User: The target is a MarR family transcriptional regulator.

Target sequence: MTAARSRRKHHDPDLEIFHLLRAVAVEYGLRQAAFAAEHGMHVTEVRALIRLLDAERAGVDATAGFLGAGLGLNSAGTTAVIDRLERLGLVSRVRDVHDRRRVLLKVEDRAKDLGWSYFGPLIDKTVAVLPGFDERETAAVRLFLQTALDALTSQQT

Starting minibinder: MKSESLKELKEEASDIIDELAEIDSDDLFWALEFINDLIDGDFEGSSLEDLLENIRQALEYAPDDSSPDQRAAKKILKYLEKVIEEFIEEEEQ

Computed backbone of the complex, before any changes:
Amino acid sequence: MTAARSRRKHHDPDLEIFHLLRAVAVEYGLRQAAFAAEHGMHVTEVRALIRLLDAERAGVDATAGFLGAGLGLNSAGTTAVIDRLERLGLVSRVRDVHDRRRVLLKVEDRAKDLGWSYFGPLIDKTVAVLPGFDERETAAVRLFLQTALDALTSQQT
Amino acid sequence: MKSESLKELKEEASDIIDELAEIDSDDLFWALEFINDLIDGDFEGSSLEDLLENIRQALEYAPDDSSPDQRAAKKILKYLEKVIEEFIEEEEQ
Repeated sequence: MTAARSRRKHHDPDLEIFHLLRAVAVEYGLRQAAFAAEHGMHVTEVRALIRLLDAERAGVDATAGFLGAGLGLNSAGTTAVIDRLERLGLVSRVRDVHDRRRVLLKVEDRAKDLGWSYFGPLIDKTVAVLPGFDERETAAVRLFLQTALDALTSQQT
Repeated sequence: MKSESLKELKEEASDIIDELAEIDSDDLFWALEFINDLIDGDFEGSSLEDLLENIRQALEYAPDDSSPDQRAAKKILKYLEKVIEEFIEEEEQ
């Protein structure tokens, strides 16, 4: 007496893609929390390191103000994060060689090594599919991800 | 006017930071960071009160002031604490 009740759900393929994006975001957040716990850090400190690494990759000078704005922290909270990361040997303060009034934040090699050791295998597995895409397929992925990112960040203004 | 007084505060901070730029000492980094926050902030609403509280917390947790530059940084932040506090109190009258 088990037949006949075949269609109680429906799936929208476009919504399934968005649900995958949401699941990826959740799992990435859990990985950040696990990294933090493993190294005696707070999640905010891990997010700080990621923001500083992204700034370095983009060639953007990272000040305490830059870091605080990206994390939603006031000056005291930002300073506490920087002080903790400096004590852990993960970040250092340096004078900007072009303007010695400015203090820049530099990610130490130790932090890059820890981050790569933990996230590297995930990154490698994920990006390994991309060479199989042609230029149009890659552009579509980039457009979807950029669209989602813009939608999320526009709510903060 | 509020904007004229804030401009004067930022000009004073700029004079201080210009002097500190010539001193190559790691013990000055945290003073430099707070001074830059003051110079660069727009302080609409309650942002200046947040900076004041941040300076107070930094002074509470200040490292041992065993070096001349650490003592100078602490004195600068206590001076900024006082000037910012007076600015806020004048705006509340």

Advisor: All structures and binding outcomes here are computational predictions, and none has been measured.

User: Round one swaps binder Glu33, which forms a salt bridge from helix 2 to target Arg93 and rests against Ala64 and Val103. Is the Glu33Ser version a better binder than the starting baseline?

Advisor: No, it is predicted to be poorer. No reliable binding arrangement emerges, perhaps because the short, neutral serine cannot replace the salt bridge.

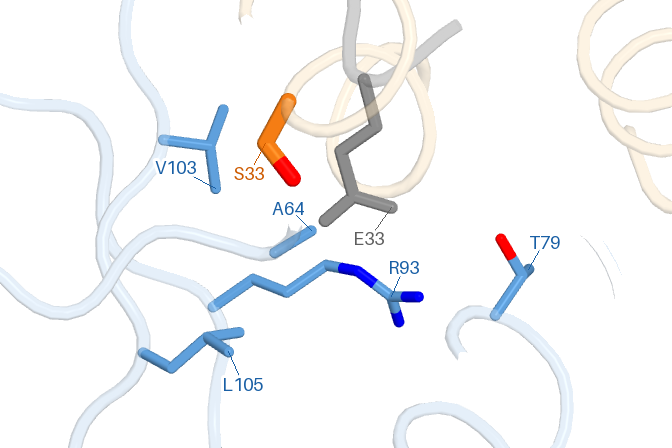
Glu33Ser near target Ala64, Arg93 and Val103, with the old side chain gray, the new one orange and target residues blue. In every panel, a dashed line is a polar contact in that particular model; the discussion ignores those that don't recur across predictions.

User: Binder Leu51, in helix 3, grazes target Ser75. Which binds more strongly, Leu51Arg or the baseline?

Advisor: The baseline is predicted to. The variant cannot be placed with confidence, and the leucine's faint contact does little to explain why.

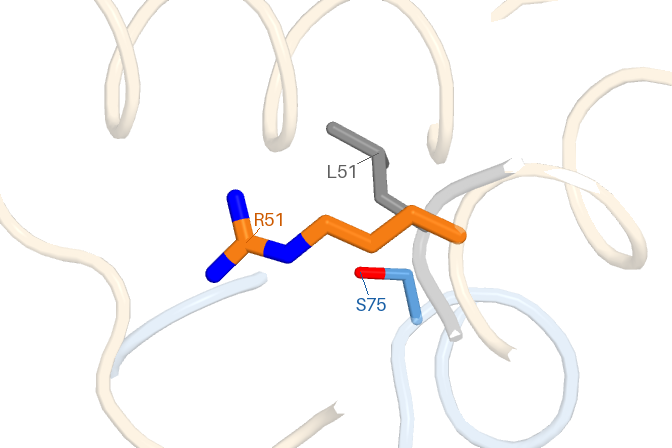
Leu51Arg overlaid on the baseline pose, beside target Ser75.

User: Does Glu33Lys, which replaces the binder's salt-bridge partner for target Arg93, weaken or strengthen the grip?

Advisor: It weakens the predicted grip and leaves the docking uncertain. A positive lysine probably turns attraction to that arginine into repulsion.

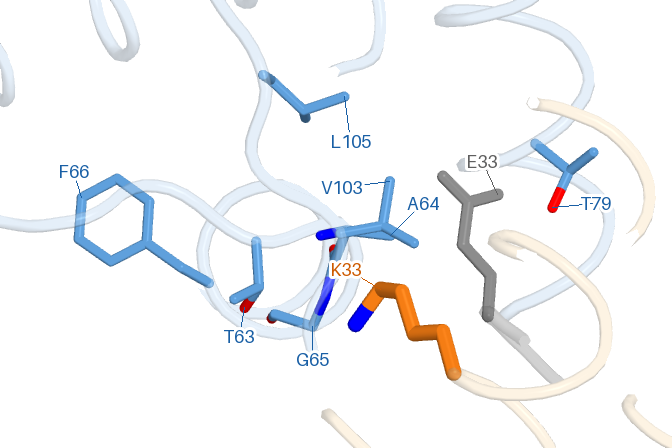
Glu33Lys overlaid on the baseline pose, near target Ala64, Thr79 and Val103.

User: Binder Ile23, in a loop, hydrogen-bonds through its backbone to target Arg95. Would Ile23Val be worth keeping?

Advisor: Not especially; predicted binding barely changes, so isoleucine stays. The bond survives, plausibly because it needs no side chain, although binder Asn54 stops resting against target Ala76.

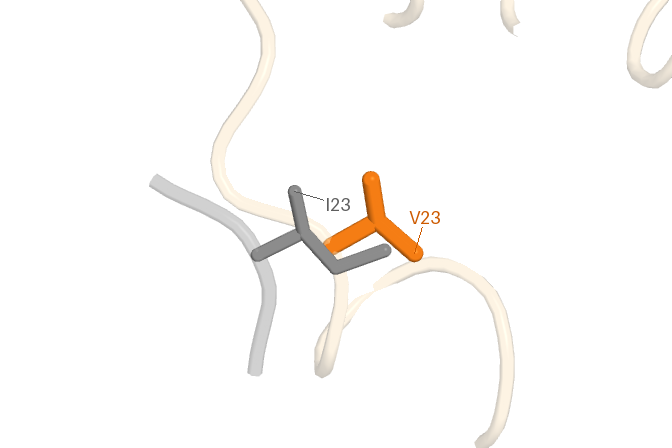
Ile23Val, with no target residue close enough to draw.

User: Binder Ser14, in helix 1, has no consistent target contact. Is the Ser14Asp version a better binder?

Advisor: Yes, it is predicted to be better and becomes the baseline. The aspartate forms a salt bridge with target Arg101, which already pairs with binder Asp18. The added negative charge likely holds that arginine more securely.

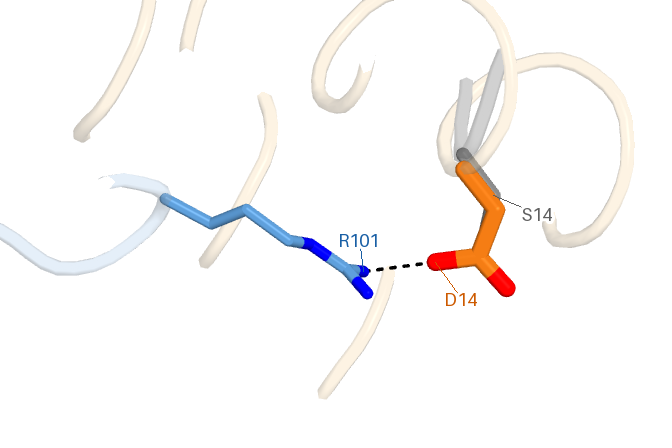
Ser14Asp beside target Arg101.

User: Binder Asp18 has that salt bridge, while the binder's loop residue Ser25 brushes target Arg95. How does Asp18Trp with Ser25Tyr rank against the baseline?

Advisor: The baseline is predicted to bind far more strongly, and the variant has no dependable placement. Losing the charge pair or adding bulky rings could be responsible, but this round cannot separate the swaps.

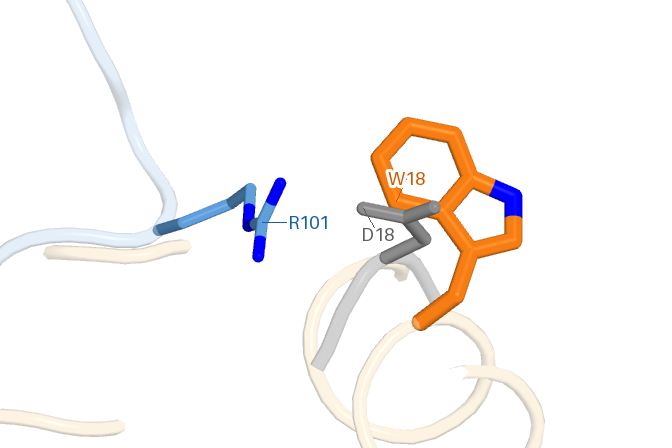
Asp18Trp overlaid on the baseline pose, beside target Arg101.

User: In binder helix 2, Leu32 lies against target Arg95 and Val103, and Gly41 makes no lasting contact. What do Leu32Met and Gly41Asn together do to the grip?

Advisor: They greatly strengthen the predicted grip, and both carry forward. Met32 lies against target Arg101 and Val103, while Asn41 just reaches target Gly65. Binder Glu33 also gains contact with target Ile82, and binder Asp37 with target Ala64 and Ser75. Flexible methionine may fit this surface better than branched leucine, though neither swap can be credited alone.

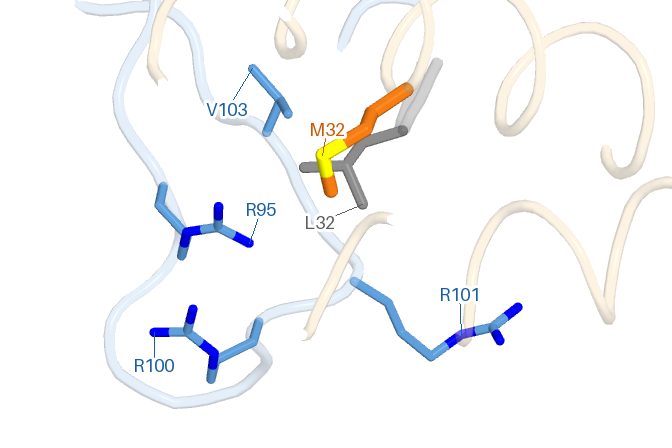
Leu32Met among target Arg95, Arg100, Arg101 and Val103.

User: Binder Phe34, in helix 2, sits against target Ser75 and Ala76. Would Phe34Tyr be worth adopting?

Advisor: No, predicted binding declines sharply. Tyrosine keeps only the contact with target Ser75, and the packing just gained by binder Glu33 and Asp37 disappears. The extra hydroxyl may not fit, nudging the helix out of position.

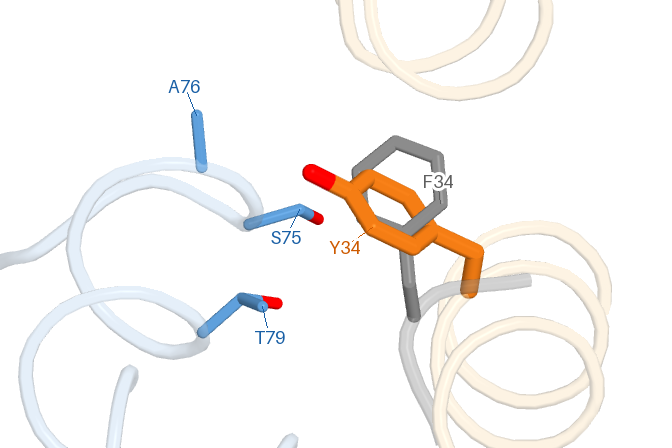
Phe34Tyr near target Ser75, Ala76 and Thr79.

User: Binder Gln57, in helix 3, hydrogen-bonds to target Asn74, while binder Asp69, in helix 4, has no stable contact. Does Gln57Glu with Asp69Lys make a better binder?

Advisor: No, it is predicted to be far poorer, with no trustworthy docking. Glutamate's side chain cannot donate a hydrogen bond as glutamine's can, which may matter, but so may the charge reversal at position 69.

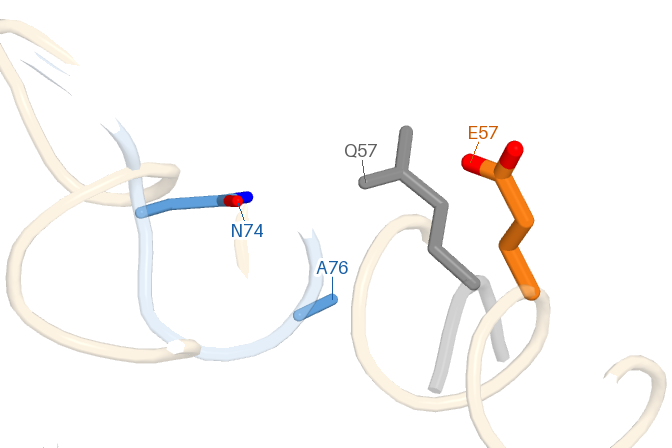
Gln57Glu overlaid on the baseline pose, near target Asn74 and Ala76.

User: Binder Asn36, in helix 2, hydrogen-bonds to the backbone of target Arg101. Which binds more strongly, Asn36Gln or the baseline?

Advisor: The baseline, by a wide predicted margin. Glutamine loses the bond and only skims that arginine, and binder Glu33 loses touch with target Ile82. The amide is the same, so the extra carbon probably carries it past its partner.

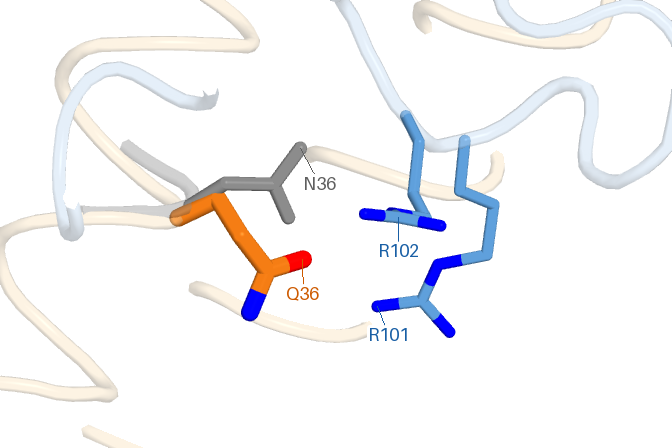
Asn36Gln near target Arg101 and Arg102.

User: Binder Asp37, in helix 2, touches target Ala64 and Ser75 and hydrogen-bonds to the latter. Does Asp37Ser loosen or tighten the grip?

Advisor: It tightens the modelled grip and joins the baseline. Ser37 still touches target Ala64 and bonds to target Ser75 through both backbone and side chain. Binder Asn41 now settles against target Gly65 and bonds to its backbone. The smaller residue seems to let the helix sit closer.

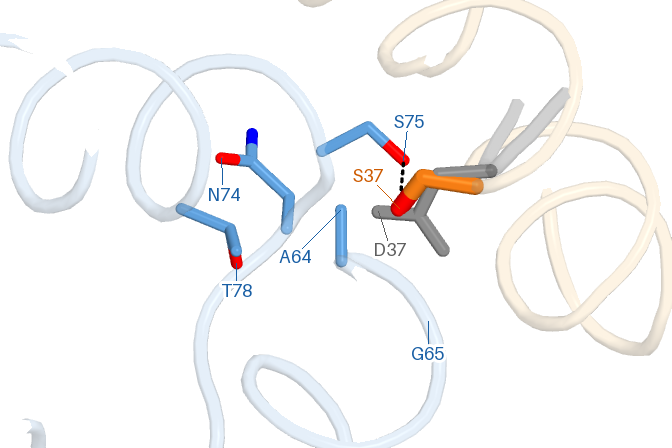
Asp37Ser near target Ala64, Gly65 and Ser75.

User: Binder Ala21, in helix 1, nestles against target Arg100 and Arg101, its backbone bonding to Arg100. Binder Ile23 has its backbone bond to target Arg95. Would Ala21Trp with Ile23Met be worth keeping?

Advisor: No, predicted binding falls steeply. Trp21 leans on target Arg95 and Arg100, but both backbone bonds vanish, and Met23 holds no steady contact. Binder Asp24 switches its salt bridge from target Arg100 to Arg95, and binder Phe29 leaves target Val94. The large ring may displace the loop, though either swap could contribute.

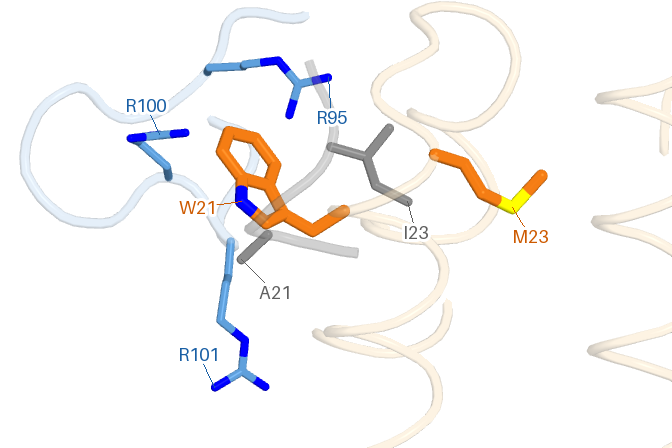
Ala21Trp and Ile23Met near target Arg95, Arg100 and Arg101.

User: Binder Phe29, in helix 2, covers target Arg93, Val94, Arg95 and Val103. Binder Glu33 pairs with target Arg93 and touches Ala64 and Ile82. Is the version with Phe29Asn and Glu33Ser a better binder?

Advisor: Yes, it is predicted to be better, and both swaps stay. Asn29 hydrogen-bonds to target Arg95 and the backbone of Arg93, and both new residues touch target Val103. Binder Trp30 gains contact with target Arg93, while binder Met32 and the Ser25 backbone engage target Arg95. In exchange, binder Met32 leaves target Val103, binder Phe34 leaves target Ala76, and binder Asp14 loses a backbone bond to target Arg101.

Glu33Ser alone hurt in round one, so context evidently matters. The new hydrogen bonds may make the salt bridge dispensable, but the swaps kept in between could also help.

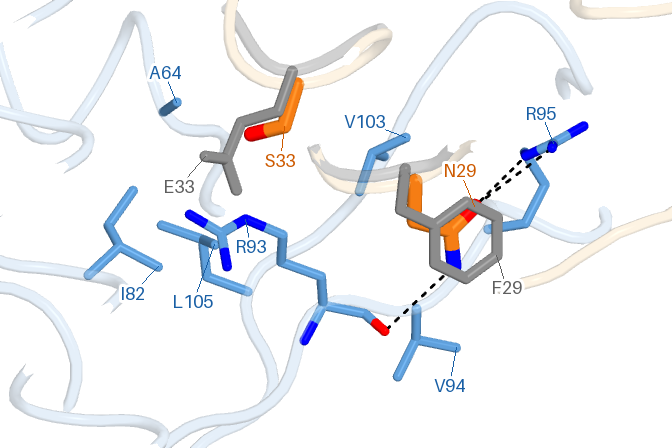
Phe29Asn and Glu33Ser near target Arg93, Val94, Arg95 and Val103.

User: Binder Ser33 now touches target Val103. How does Ser33Arg rank against the baseline?

Advisor: The baseline is predicted to be far stronger, and the variant finds no convincing fit. As with lysine here, a long, positive side chain probably suits the target's arginine-rich strands poorly.

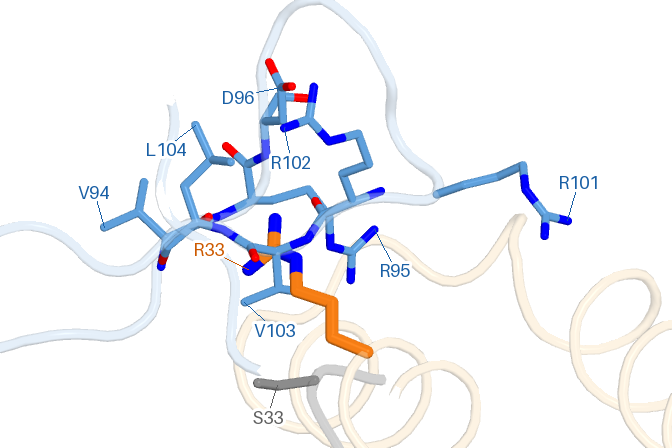
Ser33Arg overlaid on the baseline pose, near target Arg95, Arg101 and Val103.

User: Binder Leu20, in helix 1, grazes target Arg95, and binder Ser37 touches target Ala64 and bonds to Ser75. Does Leu20Lys with Ser37Arg weaken or strengthen the grip?

Advisor: It greatly weakens the predicted grip, leaving the binder's position unresolved. Arginine may crowd the space serine fits, and both swaps add positive charge against an already positive site. Their separate effects are unknown.

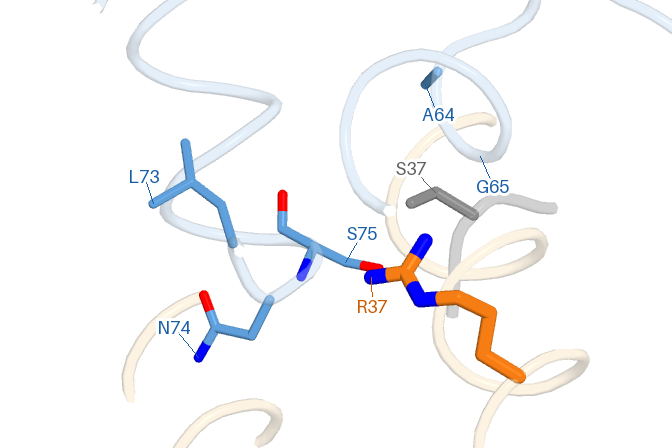
Ser37Arg overlaid on the baseline pose, near target Ala64, Gly65 and Ser75.

User: Which design is best overall?

Advisor: The one carrying Ser14Asp, Phe29Asn, Leu32Met, Glu33Ser, Asp37Ser and Gly41Asn, which is predicted to bind far better than the start.

Its sequence: MKSESLKELKEEADDIIDELAEIDSDDLNWAMSFINSLIDNDFEGSSLEDLLENIRQALEYAPDDSSPDQRAAKKILKYLEKVIEEFIEEEEQ

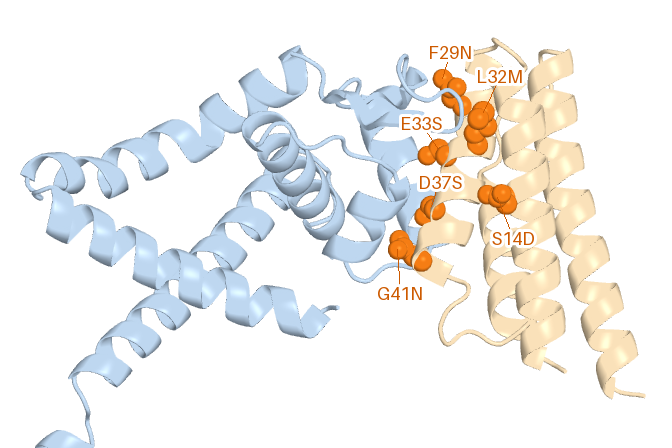
The whole final complex, with the target pale blue, the binder pale orange and side chains that differ from the start as orange spheres.

User: What does this target want from a binder?

Advisor: The predictions favor acidic residues facing the target's arginine-rich loop: binder Asp14 and Asp18 pair with target Arg101, and binder Glu22 with target Arg100. The binder's small Ala21 and flexible Met32 fit against that loop, and its Asn36 offers an amide of suitable length to bond to the loop's backbone.

Along the target's strands, they favor the binder's compact, polar Asn29 and Ser33 as a pair. Around target Ala64, Gly65 and Ser75, they favor the binder's small Ser37, hydrogen-bonding Asn41 and phenylalanine rather than tyrosine at 34.

They disfavor positive side chains at binder positions 33 and 51, a longer amide at 36, and removing Glu33 with no other change. Bulk at 18, 21 or 37 also looks best avoided, though that evidence comes only from paired swaps.